Nanobody variants against the EH domain of END3

The target is an EH domain of the actin cytoskeleton-regulatory complex protein END3 from Eremothecium gossypii. Its binding site combines a partly hydrophobic helical face, an aspartate-rich loop and residues toward the C-terminus.

Target sequence: EIKKYWQIFSGLSPSDNKVTHDQVAPILHNSKLEAGVLGKIWFLSDIDGDGNLDFEEFVICMRLIFDMVNQNITAVPDELPDWLVPGSKVE

Starting nanobody sequence: QLQLVESGGGLVQAGGSLRLSCTASGSAKLMGWFRQGPGKEREFVAVIAEIGLSTYYVDSVKGRFTISRDNAKNTLYLQMNSLKSEDTAVYYCAALRPRSSVKIYWGKGTRVTVSS

Structure prediction before any mutation:
Amino acid sequence: EIKKYWQIFSGLSPSDNKVTHDQVAPILHNSKLEAGVLGKIWFLSDIDGDGNLDFEEFVICMRLIFDMVNQNITAVPDELPDWLVPGSKVE
Amino acid sequence: QLQLVESGGGLVQAGGSLRLSCTASGSAKLMGWFRQGPGKEREFVAVIAEIGLSTYYVDSVKGRFTISRDNAKNTLYLQMNSLKSEDTAVYYCAALRPRSSVKIYWGKGTRVTVSS
Repeated sequence: EIKKYWQIFSGLSPSDNKVTHDQVAPILHNSKLEAGVLGKIWFLSDIDGDGNLDFEEFVICMRLIFDMVNQNITAVPDELPDWLVPGSKVE
Repeated sequence: QLQLVESGGGLVQAGGSLRLSCTASGSAKLMGWFRQGPGKEREFVAVIAEIGLSTYYVDSVKGRFTISRDNAKNTLYLQMNSLKSEDTAVYYCAALRPRSSVKIYWGKGTRVTVSS
């Protein structure tokens, strides 16, 4: 659930409530997903386009990794499913 | 609808350089390059943010490729130096412009072939 992701996020020592790619990178690499796949996940997660992830964006990143690792999806989608899209981040 | 048109691909010798361009029909929060090599899936190469122009590269191209953008012209660039045969791929421009949904917009691609 969201509580588990919050514990992980907080453990990365966020600055201004955001984490950098370098802070998230160990989690990305431990997933054992290919670098190209991880890059696409990042591309879909950084909705604000500022090069860092706030918690809402971090949750997107973690959920996509989870679904890929557990084979709930076989490829990273080109469009986020509606239930993953934070209302505060779209117009 | 956001439209993306790439250019600048071609045949180049290993060790050489190419500069790719991508013109978007409008502004985008994130722009980036992906590539698809023979028999491979499309993979991330580099991304640049609209604000602050922060960049991120896949490790295999770091130090050799430079991504940049001109927001006034809605144009994305990729300067590719020290090209290797493994860089051979169709290079795709990608953009993220959140509106009512979050989806990646793709260009049609430009082919880069690096010969030894």

Every structure and binding outcome described here is computed rather than measured. Numbering is sequential along each chain and follows no antibody scheme.

In the starting model, target Phe43 is surrounded by binder Leu30, Phe34, Val47, Ala94, Leu96 and Ile104. Binder Val102, in CDR3, rests against target Ile47, Leu80 and Val85. Each round modifies the baseline, the best design so far, and is compared with it.

Round 1 changes leucine 30 to asparagine and leucine 96 to arginine, and the variant is predicted to bind far worse. Both leucines originally touch target Phe43, but the variant cannot be placed reliably, so its contacts are unknown. Added polarity or charge beside the ring may be responsible, although this round cannot separate the replacements. Neither is kept.

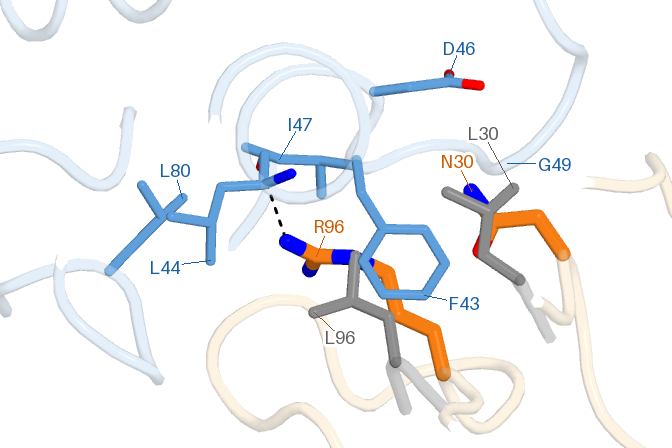
Leucine 30 to asparagine and leucine 96 to arginine near target Phe43, Asp46 and Ile47, with old side chains gray, new ones orange and target residues blue. Throughout, dashed lines are the polar contacts of just the one model drawn; the text counts only contacts that most of the models share.

Round 2 changes alanine 49 to serine, giving a better predicted binder that becomes the baseline. Both residues lie against target Asp50. A small hydroxyl group may suit this acidic loop, but no new hydrogen bond appears to explain the gain.

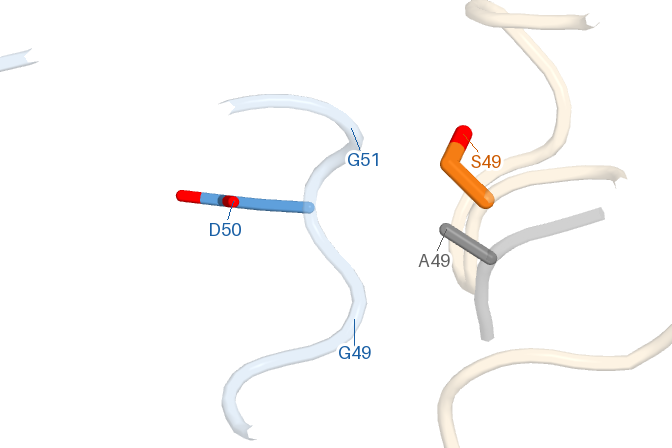
Alanine 49 to serine beside target Gly49, Asp50 and Gly51.

Round 3 tests leucine 30 to asparagine alone, and this design is predicted to bind better. Leucine touches target Phe43, Asp46 and Gly49, whereas asparagine stays against Phe43 and hydrogen-bonds to the backbone of Phe43 and Asp46. Binder Val58 also reaches target Ala35. The amide plausibly satisfies backbone groups that leucine can only cover. Asn30 is carried forward, and the result points to Arg96 as the likely problem in round 1.

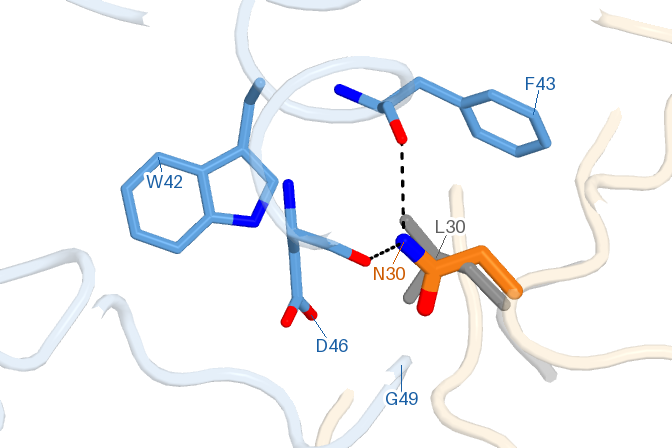
Leucine 30 to asparagine near target Trp42, Phe43, Asp46 and Gly49.

In round 4, asparagine 30 to leucine together with lysine 103 to serine yields a poorer predicted binder. Ser103 keeps lysine's contact with target Glu79 and adds a hydrogen bond to it, while Leu30 gives up the bonds to the target backbone. Given round 3, that loss is the likelier cause. The baseline stands.

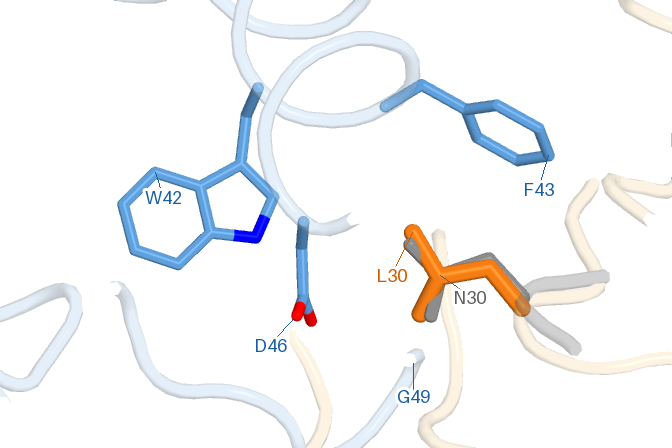
Asparagine 30 to leucine beside target Phe43, Asp46 and Gly49.

Round 5 changes serine 100 to glycine, and the result is expected to be a weaker binder. Either residue only grazes target Val90 and Glu91. Elsewhere, binder Arg99 loses its backbone hydrogen bond with target Glu91, and binder Lys29 and Val58 lose their contacts, despite gains at Tyr56 and Pro98. Glycine may make CDR3 too flexible, and serine is retained.

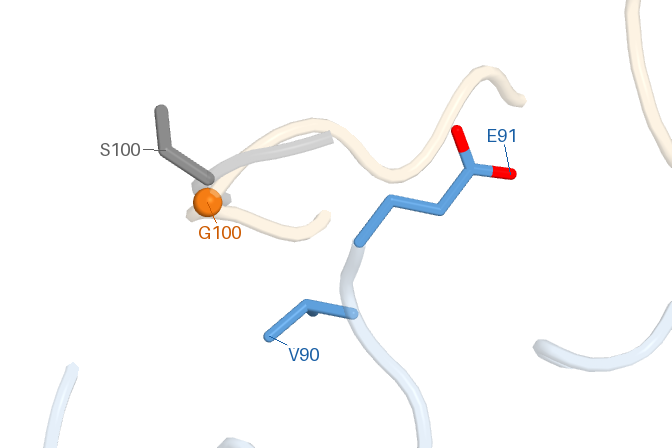
Serine 100 to glycine near target Val90 and Glu91.

Proline 98 to valine, in round 6, leaves predicted binding about the same. Valine preserves the contact with target Ile47 and extends to Val90, but binder Lys29, Phe34 and Val58 each lose a contact. These changes may cancel, and proline stays.

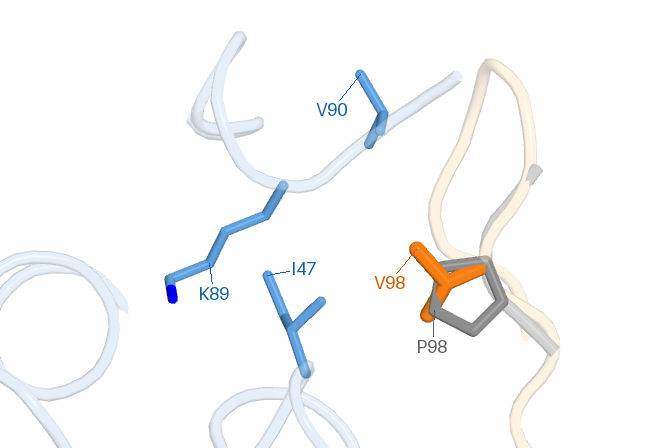
Proline 98 to valine near target Ile47, Lys89 and Val90.

Round 7 changes serine 49 to lysine, producing a far poorer predicted binder. Where serine touches only target Asp50, lysine also reaches Gly49 and Gly51 and forms a salt bridge with Asp46. Binder Ile51 and Pro98 gain contacts too, although binder Phe34 parts from target Phe43. The added contacts do not explain so large a drop; fitting a long, charged side chain against this loop may cost more than it returns. Lysine is not kept.

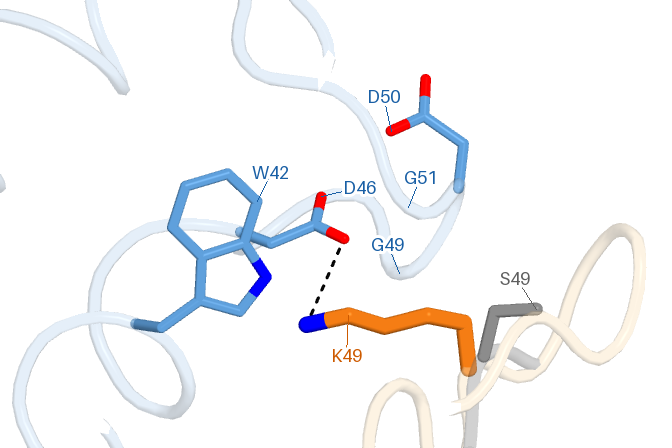
Serine 49 to lysine beside target Asp46, Gly49, Asp50 and Gly51.

With arginine 99 to serine in round 8, predicted binding is essentially unchanged. The salt bridge to target Glu91 disappears while the backbone hydrogen bond to it survives, suggesting that the charge pair contributes little. The baseline keeps arginine.

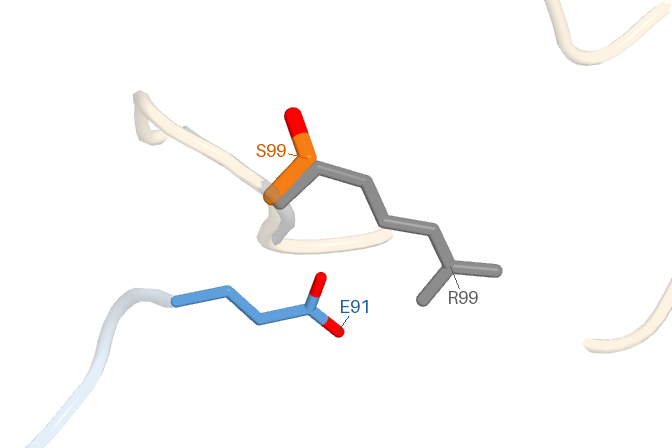
Arginine 99 to serine beside target Glu91.

Round 9 changes proline 98 to threonine, and the variant is predicted to bind worse. Threonine still touches target Ile47, and binder Glu50 and Ser101 gain contacts. However, the losses seen with valine recur without the added contact to target Val90. A nonpolar residue appears to suit this spot better, and proline remains.

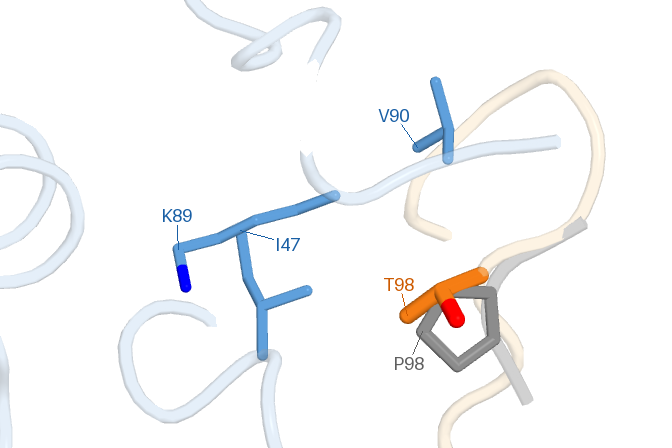
Proline 98 to threonine near target Ile47, Lys89 and Val90.

In round 10, alanine 95 to isoleucine gives a comparable predicted binder. Both residues make only marginal contact with target Phe43, so the extra bulk seems to add little to the interface. Binder Ser101 gains a hydrogen bond to target Glu79 without evident benefit, and the baseline is unchanged.

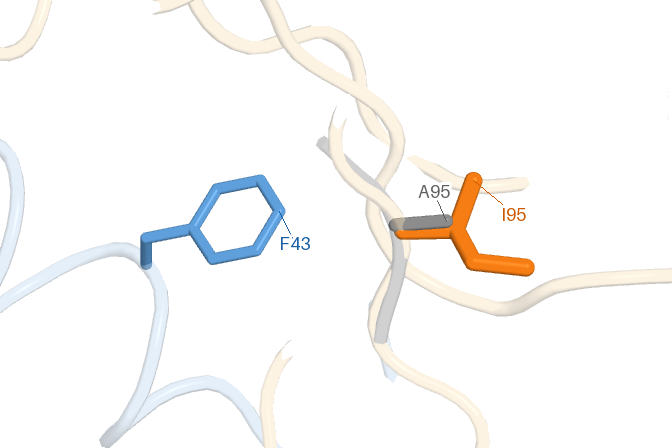
Alanine 95 to isoleucine near target Phe43.

Round 11 combines leucine 96 to glutamine with serine 101 to phenylalanine, and the design is expected to be a far weaker binder. In the baseline, Leu96 lightly touches the target around Phe43 and Ile47, while Ser101 brushes target Glu79 and Val90. The variant has no dependable modelled position and is set aside. A polar residue at 96 is a suspect, as in round 1, but the bulky Phe101 could also be responsible.

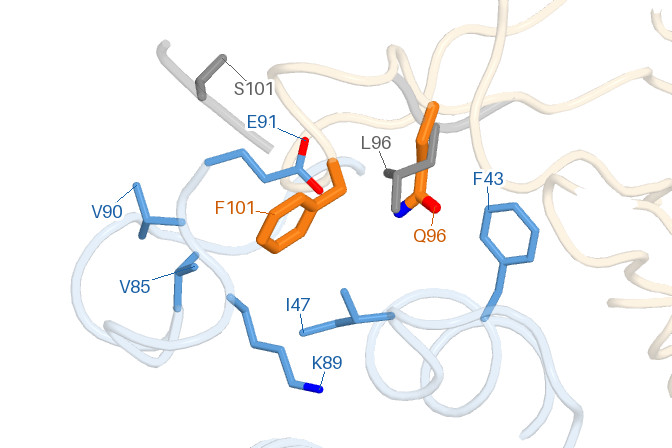
Leucine 96 to glutamine and serine 101 to phenylalanine near target Phe43, Ile47 and Val90, with the old binder laid onto the new pose.

Round 12, alanine 28 to serine, makes no appreciable difference to predicted binding. Neither residue touches the target consistently, which probably leaves the hydroxyl without a partner there. Alanine stays.

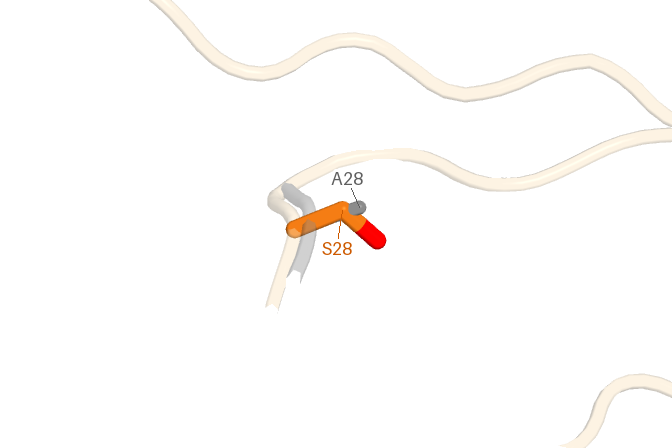
Alanine 28 to serine, with no target residue close enough to be drawn.

Round 13 changes lysine 103 to threonine, and the variant is predicted to bind about equally well. Like serine in round 4, threonine holds the contact with target Glu79 and adds a hydrogen bond, while binder Val58 leaves target Ala35. The bond may simply substitute for lysine's attraction to the carboxylate. The replacement is not adopted.

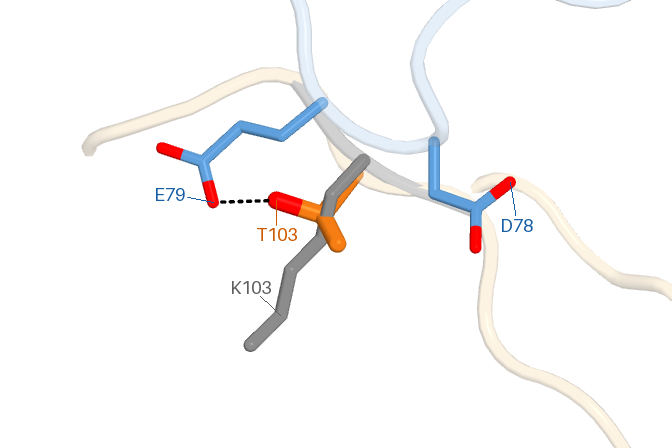
Lysine 103 to threonine beside target Asp78 and Glu79.

Round 14 pairs serine 49 to alanine with arginine 99 to glutamine, and the result is expected to be a stronger binder. Ala49 still touches target Asp50, and Gln99 keeps the backbone hydrogen bond with target Glu91 without the salt bridge. Binder Ile51 now bonds backbone to backbone with target Gly49 and rests on Asp50. This may help, though the same contacts appear in round 7. Since serine outperformed alanine in round 2, either glutamine supplies the gain or the preference at 49 depends on context. Both replacements enter the baseline.

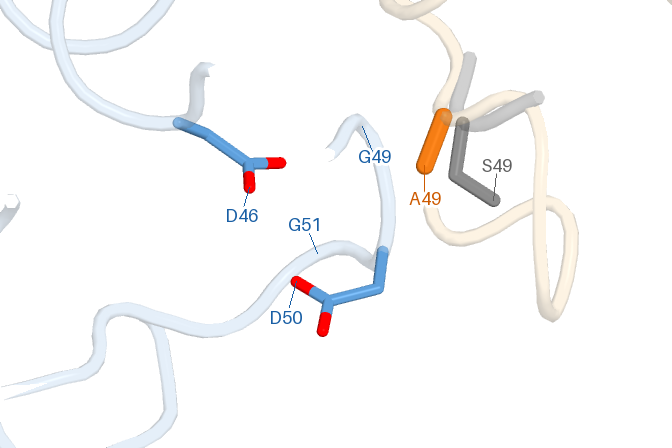
Serine 49 to alanine beside target Asp46, Gly49, Asp50 and Gly51.

In round 15, valine 102 to leucine gives a poorer predicted binder. Leucine retains the contacts with target Ile47, Leu80 and Val85, including the backbone bond to Leu80, and adds Val90. However, binder Trp106 loses its hydrogen bond to target Asp78, and binder Ile104 and Ala49 separate from target Lys40 and Asp50, respectively. New hydrogen bonds from binder Tyr56 and Ser101 apparently do not compensate. The larger side chain may shift the binder, and valine is retained.

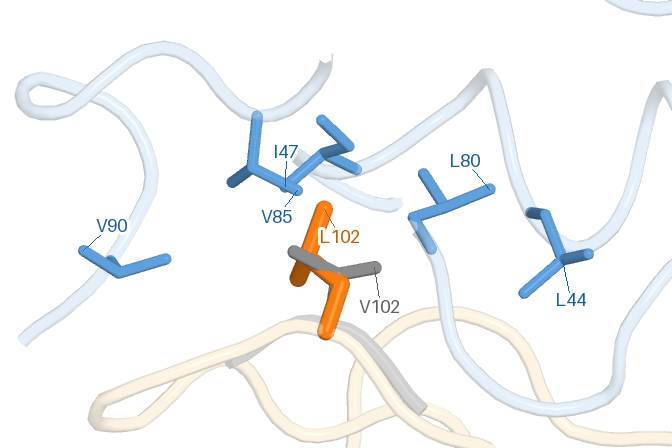
Valine 102 to leucine among target Ile47, Leu80, Val85 and Val90.

The best design is that of round 14, which is predicted to bind far better than the start and has a confidently modelled interface. Its net replacements are leucine 30 to asparagine and arginine 99 to glutamine.

Final nanobody sequence: QLQLVESGGGLVQAGGSLRLSCTASGSAKNMGWFRQGPGKEREFVAVIAEIGLSTYYVDSVKGRFTISRDNAKNTLYLQMNSLKSEDTAVYYCAALRPQSSVKIYWGKGTRVTVSS

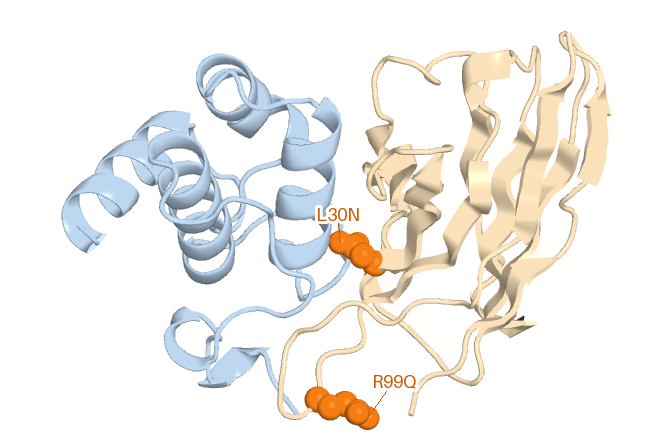
The final complex, with the target pale blue, the binder pale orange and the side chains that differ from the start as orange spheres.

Overall, the predictions favor a hydrophobic enclosure for target Phe43, formed by binder Phe34, Val47, Ala94, Leu96 and Ile104, with Asn30 bonding to the adjacent target backbone. They also favor a small residue at binder position 49, proline or valine at 98, and valine at 102 against target Ile47, Leu80 and Val85. Backbone hydrogen bonds join binder positions 50 and 51 to target Gly49, and positions 99, 102 and 104 to target Glu91, Leu80 and Asp78, respectively. Although the site is acidic, positive charge appears dispensable at binder positions 99 and 103, where neutral polar residues serve. The predictions disfavor lysine at 49, threonine at 98, glycine at 100, leucine at 102 and, less certainly, polar or charged residues at 96.